# Designing a minibinder for an archaeal RNA-binding protein

A phenylalanine sits on one of this target's strands, amid a stretch of leucines with charged residues nearby. The target is an RNA-binding protein, or possibly one domain of it, from an unclassified Candidatus Bathyarchaeota organism. All structures and changes in binding described here were computed, with nothing measured in the lab.

Target sequence: MAELRESLGLDLEEFFGTKPRIELLETRDCEVFLSNGKAVLLRMDDNIVPTLLFDEYLPLLPRVVVDMGAIPHICNGADVMAPGILRVEGEFSKDDLVLVVDERHGRPLAVGRALTDSETVKSAKHGRVVKNLHYVGDKIWKTLKKI

Starting binder, 91 residues: GSAVFVDLPRGDFNGHRVRLTAILGFDPELERRLREIAREARRKLRGASGEEARRIRRDFIMEFMRELFQAALEARDEAERERRRRRRRRR

The two are predicted to dock like this:
């Protein structure tokens, strides 16, 4: 683990420790991968998605910044619509994971899957552009907070 | 090393059925795959900077973690098959 950290500029010992403890949490709707007690990945319908608790990974994702009016909808499971987007930070292709964040504090609201590339999102005036996969307040998020 | 599968007591969390499974150690094939993923990432990072380097690190972490996650799922499935075989022999 330490040699991977030095080679890649990441602190993988923080994710895994020197002797990782790997656990699997099974729920009705998904499987959750835990590393040293922290939920880091979800598997749902053969999609593997980082959790909103994986603090070390989320900053590596490109960001879709949404306006305040979009927040209640996203935190209720709605996909991200083009009119609700203020800007895009970073680059992504169709089907890439993105982090949906609020405009005021950049707080994570959801992990989503891009329905088109970042350049197209920047110019889109209407339509659905990010599929909401996992959001603050969803069923699994509430379960993970209690662990 | 060899993988050691430990079946921990199950509990309920907020109405969900939960199974916790501890996986100890790695098998040599998994270790080889993980090293290959790291080697490829290191190769790509040579000469990369800025947004490209961030993307390479992002993809590496996801690929590496996905391999561990898949290994955990396979270990669970194998342990369940072993329990079924043992219960049949006791009859």
């Amino acid at each position: 683990m330490a040699e991977l950290r030095e080679s890649l500029g990441l602190d993988l010992e923080e994710f895994f420790g020197t002797k990782p403890r790997i656990e699997l949490l099974e729920t009705r709707d998904c499987e959750v991968f835990l590393s040293n007690g922290k939920a880091v990945l979800l598997r749902m319908d053969d999609n593997i998605v980082p959790t909103l608790l994986f603090d070390e990974y989320l900053p590596l994702l490109p960001r879709v910044v949404v306006d305040m009016g979009a927040i209640p909808h996203i935190c209720n499971g709605a996909d991200v619509m083009a009119p609700g987007i203020l800007r895009v930070e970073g680059e992504f292709s169709k089907d890439d994971l993105v982090l949906v964040v609020d405009e005021r504090h950049g707080r994570p609201l959801a992990v989503g899957r891009a329905l088109t590339d970042s350049e197209t999102v920047k110019s889109a005036k209407h339509g659905r552009v990010v599929k909401n996969l996992h959001y603050v307040g969803d069923k699994i998020w509430k379960t993970l907070k209690k662990i | 090393g060899s993988a050691v599968f430990v079946d921990l007591p199950r509990g309920d969390f907020n109405g969900h059925r939960v199974r916790l499974t501890a996986i100890l150690g790695f098998d040599p094939e998994l270790e080889r795959r993980l090293r290959e993923i790291a080697r490829e990432a290191r190769r790509k990072l040579r000469g990369a900077s800025g947004e490209e380097a961030r993307r390479i690190r992002r993809d590496f972490i996801m690929e590496f973690m996905r391999e561990l996650f898949q290994a955990a799922l396979e270990a669970r499935d194998e342990a369940e098959r072993e329990r079924r075989r043992r219960r049949r022999r006791r009859r």

That phenylalanine is the target's F33. In the starting model, the binder's second helix covered it with M65, L68 and F69, while the binder's second strand ran alongside the target's I22 to E26. Each mutant was made from the best design so far, called the template, and compared with it.

## I61->L and L73->R

This pair on the second helix was predicted to strengthen binding. L61 kept the isoleucine's contact with target Y57 and traded L10 for F54 and E56. R73 touched target L24, E31 and R43 as the leucine had, but added a salt bridge to E31. That charge pairing plausibly helped despite the nearby positive R43, though neither mutation was tested alone. The mutant became the template.

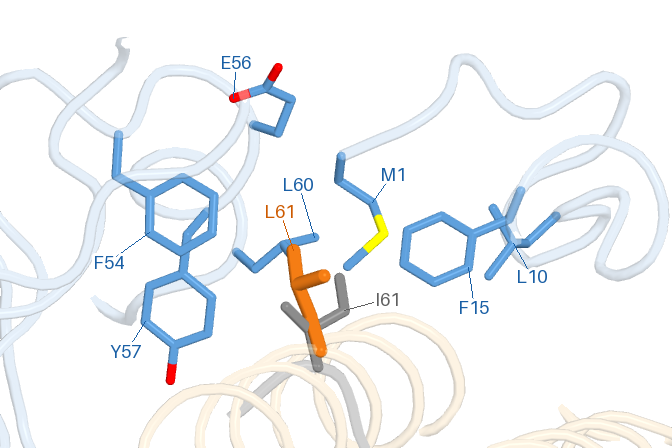
I61->L near target L10, F54, E56 and Y57, with the old side chain gray, the new one orange and target residues blue. Each close-up shows one of several predicted models, with close polar atoms joined by dashes; the text follows the consensus of the predictions, so the two can differ.

## R57->F and F69->Y

The predicted effect was strongly negative, and the pose shifted. Binder F69 had nestled among target L24, E31, F33, L41, R43 and I48. Tyrosine hydrogen-bonded to E31 but lost L41 and I48, so its hydroxyl may have drawn the ring off those hydrophobic partners. F57 gave up target S7 and gained L4, L8 and L10, which was not enough to rescue the mutant.

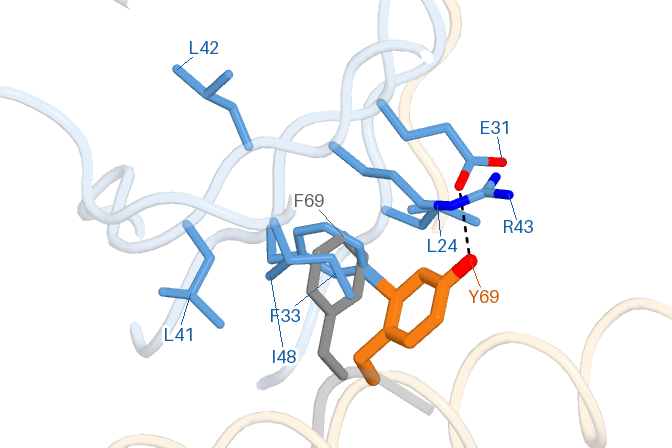
F69->Y among target L24, E31, F33, L41, R43 and I48.

## R58->M and F69->M

This mutant scored far below the template. Of the phenylalanine's target partners, M69 retained only F33 and R43, suggesting that a flexible hydrophobic chain could not fill the space like a flat ring. M58 still lay against target Y57, L60 and L61 and made a backbone hydrogen bond to Y57, but lost P62.

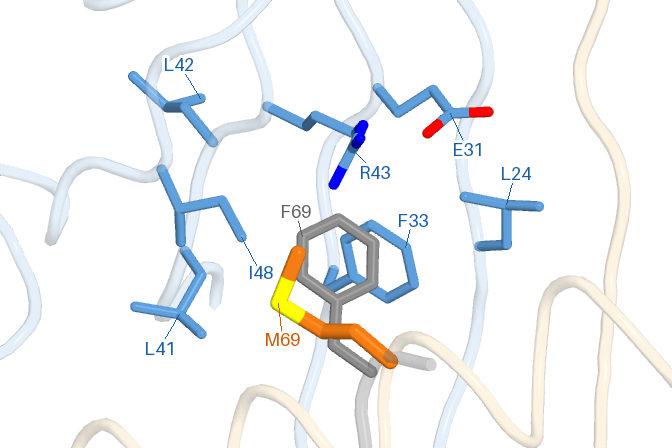
F69->M with target L24, F33, L41, R43 and I48.

## L20->F and F69->T

Together these were predicted to be severely damaging, and the binder could no longer be placed with confidence. L20, on the binder's strand, had touched target E23. Threonine is small and polar, probably a poor substitute for the ring at 69, but without a reliable pose the new contacts could not be read.

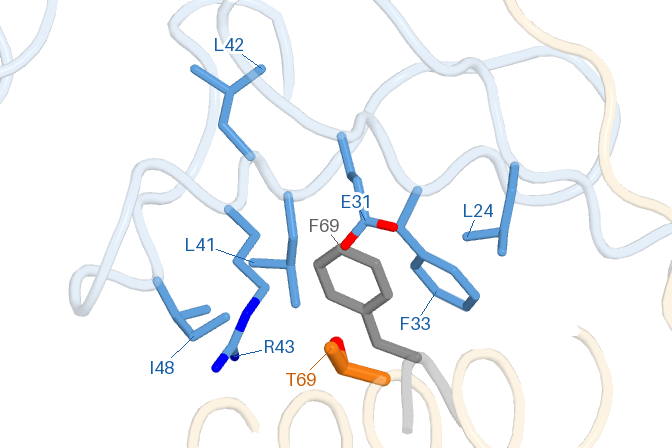
F69->T near target L24, F33, L41 and I48, with the mutant laid onto the earlier design's pose.

## R17->H, R57->K and L68->F

The trio was predicted to weaken binding, and the binder shifted. K57 exchanged target S7 for a salt bridge with E14. F68 kept target F33 but lost the leucine's contact with F15, and H17 lost the arginine's faint touch on target E26 and T27. Binder F26 also left target F15 and F16, so poorer coverage of those rings may have outweighed the new charge pair.

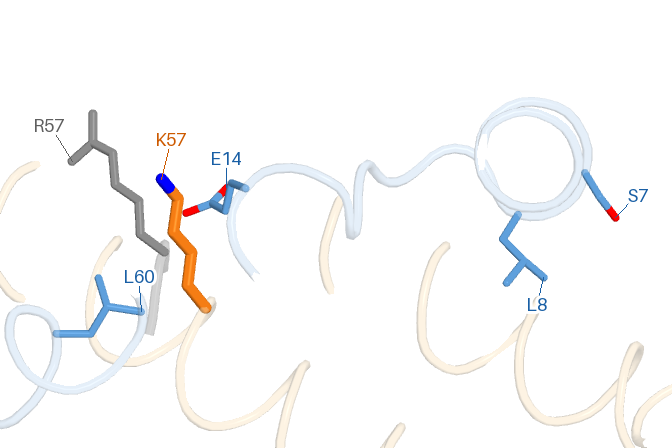
R57->K near target S7, L8, E14 and L60.

## V18->R and R42->K

These mutations were predicted to be tolerated, without a clear gain, so the template stayed. On the binder's strand, R18 replaced valine's packing against target L25 with a salt bridge and a backbone hydrogen bond to E26. On the first helix, K42 only grazed target L8, where arginine had rested. Polar gains and packing losses may have cancelled.

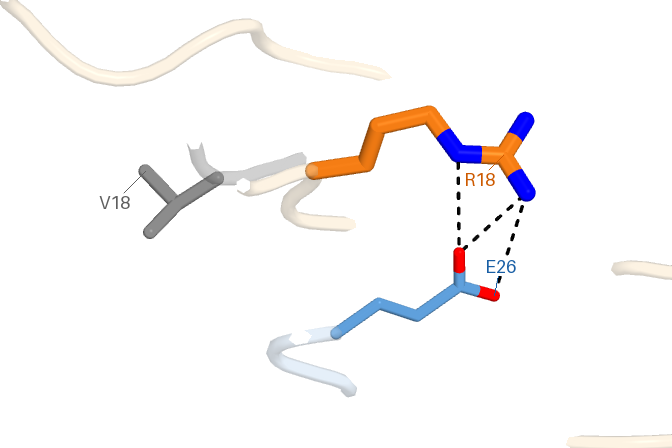
V18->R beside target E26, with the old binder laid onto the new pose.

## R17->P and E31->I

This mutant scored about level with the template and was not kept. Binder R17 had been peripheral, and proline made no lasting contact. I31, on the first helix, leaned on target F16 just as glutamate had. The salt bridge from binder R35 to target E13 disappeared with no evident net cost.

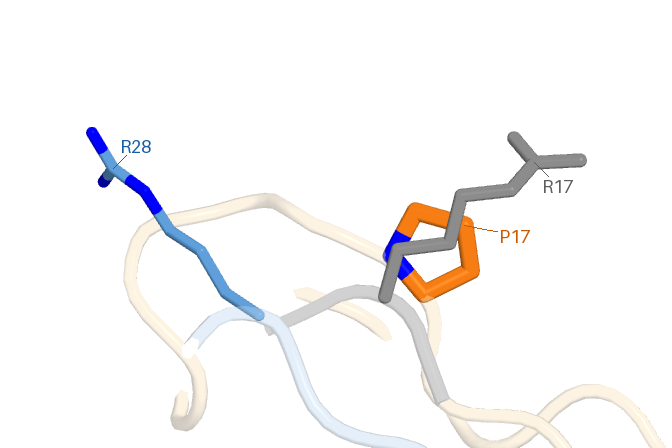
R17->P near target R28.

## F26->L and R57->K

Predicted binding weakened with this pair. The binder's loop residue F26 had touched target F15, F16 and P20, whereas leucine found no steady partner. K57 kept target L60 and swapped S7 for L10. Both mutants carrying R57->K fell behind, which hints at a preference for arginine, although other mutations accompanied it each time.

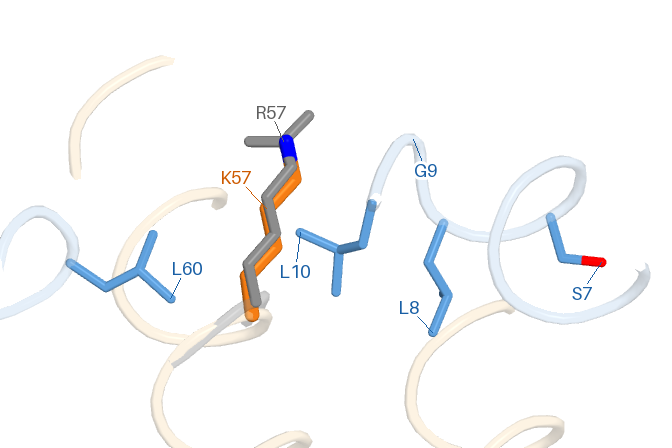
R57->K with target S7, L8, G9, L10 and L60.

## A3->G, F26->L and M65->Y

This combination was predicted to be advantageous and became the template. Binder M65 had touched target F33, L41 and F54. Tyrosine kept the latter two and reached S35 and V40, plausibly because a broad ring with a polar tip suits a hydrophobic patch edged by serine. L26 this time held target F16 and P20, while position 3 stayed clear of the target. Y65 was the likeliest contributor, but was not isolated.

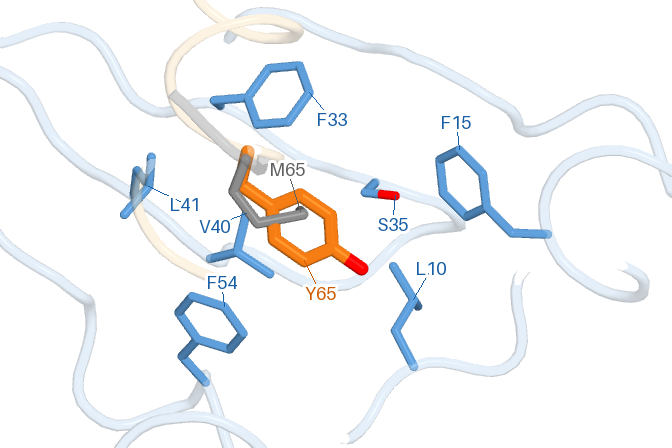
M65->Y among target F33, S35, V40, L41 and F54.

## F13->H and R76->K

The predicted effect was neutral, leaving the template unchanged. In a binder loop, H13 only brushed target T143, which phenylalanine had packed against. K76 preserved arginine's contact with target L24 and its salt bridge to E26, but lost the bridge to E31. Binder R73 still paired with that glutamate, perhaps softening the loss.

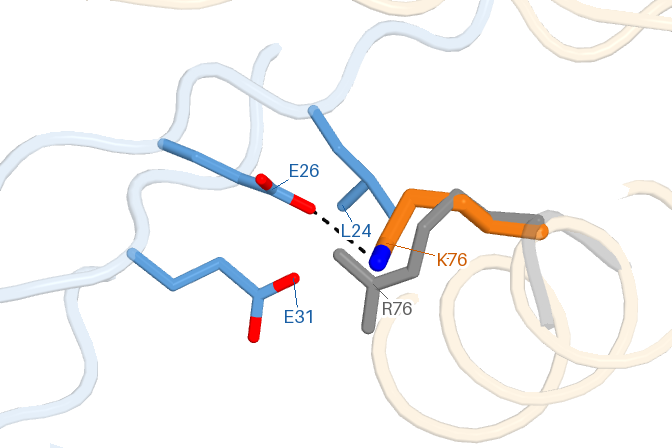
R76->K beside target L24, E26 and E31.

## L26->I, R35->Y and Y65->N

These mutations were predicted to weaken binding sharply. The small, polar N65 touched target F33 and L41 but lost S35, V40 and F54. I26 let go of target F16 and P20, and Y35 lost arginine's packing on F16 and its salt bridge to E13. With two hydrophobic patches less well covered, the damage could have come from either or both.

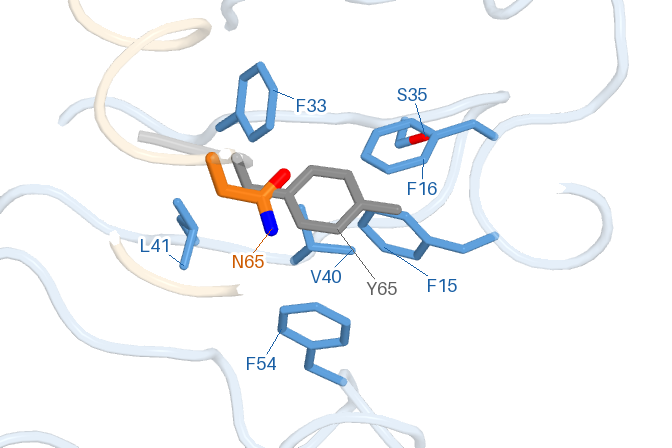
Y65->N with target F33, S35, V40, L41 and F54.

## F69->E and R73->S

This mutant fell far below the template in predicted binding, and its pose moved. E69 lost the ring's packing and put a negative charge close to the target's E31. S73 made no steady contact, removing the salt bridge to that same glutamate. Lost hydrophobic burial and charge repulsion probably compounded each other.

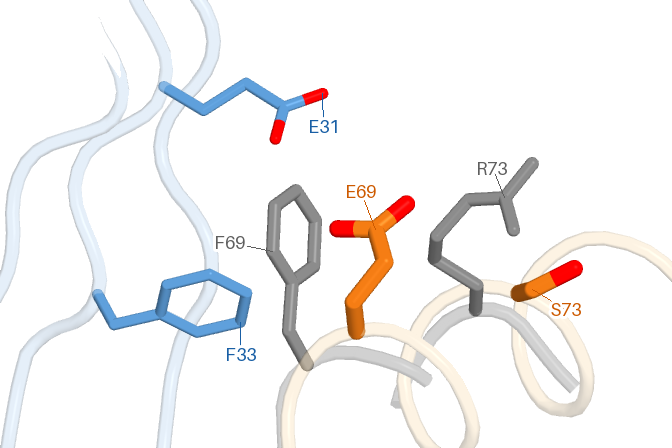
F69->E and R73->S near target E31 and F33, with the old binder laid onto the new pose.

## D12->G, F13->L and Y65->V

The predicted effect was negative, with the binder adopting a different pose. G12 lost aspartate's salt bridge to target K146, and L13 touched target L25 instead of T143. V65 contacted target F33, L41 and I48 but, like asparagine, missed S35, V40 and F54. That suggests size matters at 65, although the altered pose clouds the comparison.

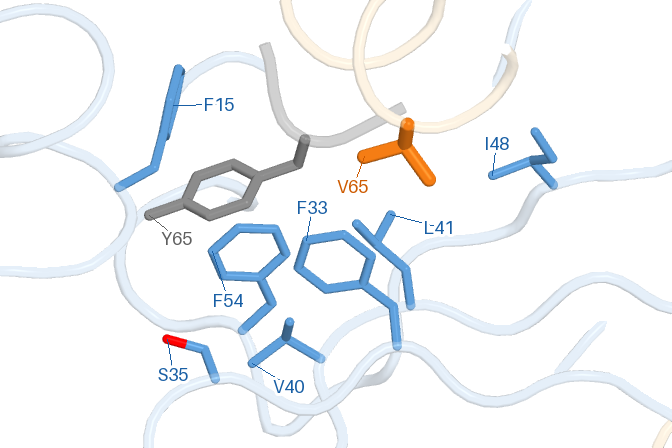
Y65->V among target F33, S35, V40, L41, I48 and F54.

## D12->Y and A72->V

Predicted binding hardly changed, and neither mutation was carried forward. Y12 only skimmed target K146, giving up the salt bridge. On the second helix, V72 kept alanine's contacts with target L24 and F33 and extended to I22 and E23. There appeared to be room for a larger side chain, whose extra packing may have offset the lost charge pair.

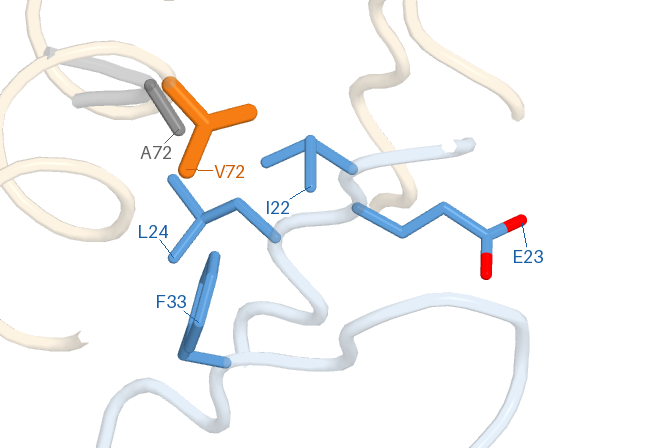
A72->V against target I22, E23, L24 and F33.

## R54->W and F64->M

This pair was predicted to be damaging. Binder F64 had settled against target L10, L12, F15 and F16, while methionine made only glancing contact with the first three. W54 lost arginine's contact with target L60 and found no replacement. Both new residues were hydrophobic, yet apparently neither had the shape to cover the surface left behind.

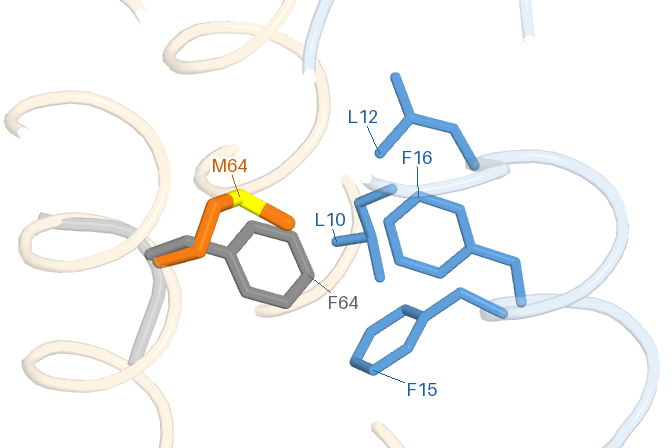
F64->M beside target L10, L12, F15 and F16.

## F13->V and L24->E

This mutant scored above the template and replaced it. V13 left target T143 and barely reached K139, and the binder's loop position 24 had no steady contact as either leucine or glutamate. Nearby, binder L20 gained target E23, and binder I23 gained target E23 and L24, while L26 lost target F16 and P20. The strand may have seated better, but the mutated residues' own contacts did not explain the gain.

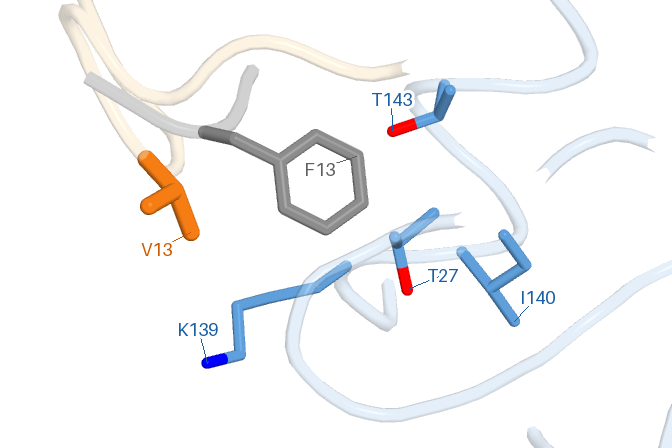
F13->V near target T27, K139, I140 and T143.

## A22->T and I23->V

These were predicted to be tolerated but brought no clear advantage, so the template stood. Binder T22, like alanine, only grazed target I22 and E23. V23 lost isoleucine's contact with target E23 but kept I22 and L24, along with the backbone hydrogen bond to I22, which requires no particular side chain.

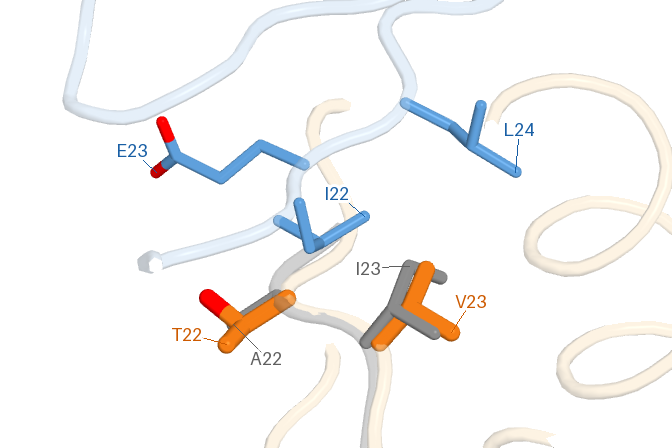
A22->T and I23->V alongside target I22, E23 and L24.

## The resulting design

The best design carried A3->G, F13->V, L24->E, F26->L, I61->L, M65->Y and L73->R. It scored far above the starting binder, with a confidently predicted interface.

Final sequence: GSGVFVDLPRGDVNGHRVRLTAIEGLDPELERRLREIAREARRKLRGASGEEARRIRRDFLMEFYRELFQAAREARDEAERERRRRRRRRR

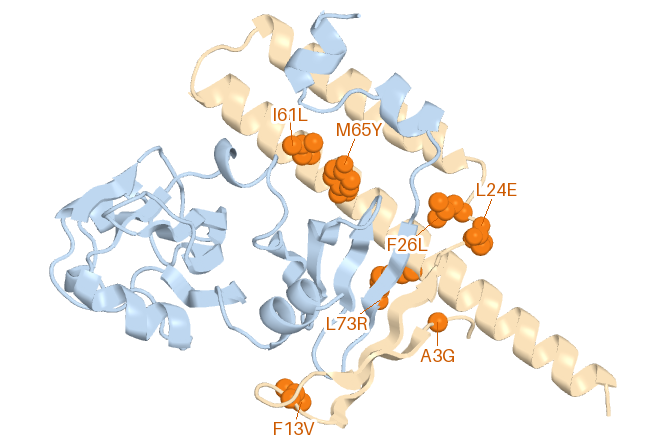
The final complex, with the target pale blue, the binder pale orange and side chains that differ from the start as orange spheres.

## What this target wants

The predictions favored a helix bearing large aromatic side chains. Binder F69 covered target L24, F33, L41 and I48, Y65 spanned F33, V40, L41 and F54, and F64 met L10, L12, F15 and F16. Leucines at binder positions 61 and 68 added packing on target Y57 and F15, respectively.

Around that core, the favored design placed positive residues, R73 and R76, by the target's E31 and E26, and lysine was tolerated at 76. Binder residues 19, 21 and 23 made backbone hydrogen bonds to target E26, L24 and I22, while nearby side chains at 18, 22 and 23 accepted some variation.

The predictions argued most strongly against replacing F69: every mutant that did so fared far worse, even with tyrosine. They also disfavored small residues at 65, methionine at 64 and replacing R57. Because mutations always came in groups, these preferences remain inferences about the individual positions.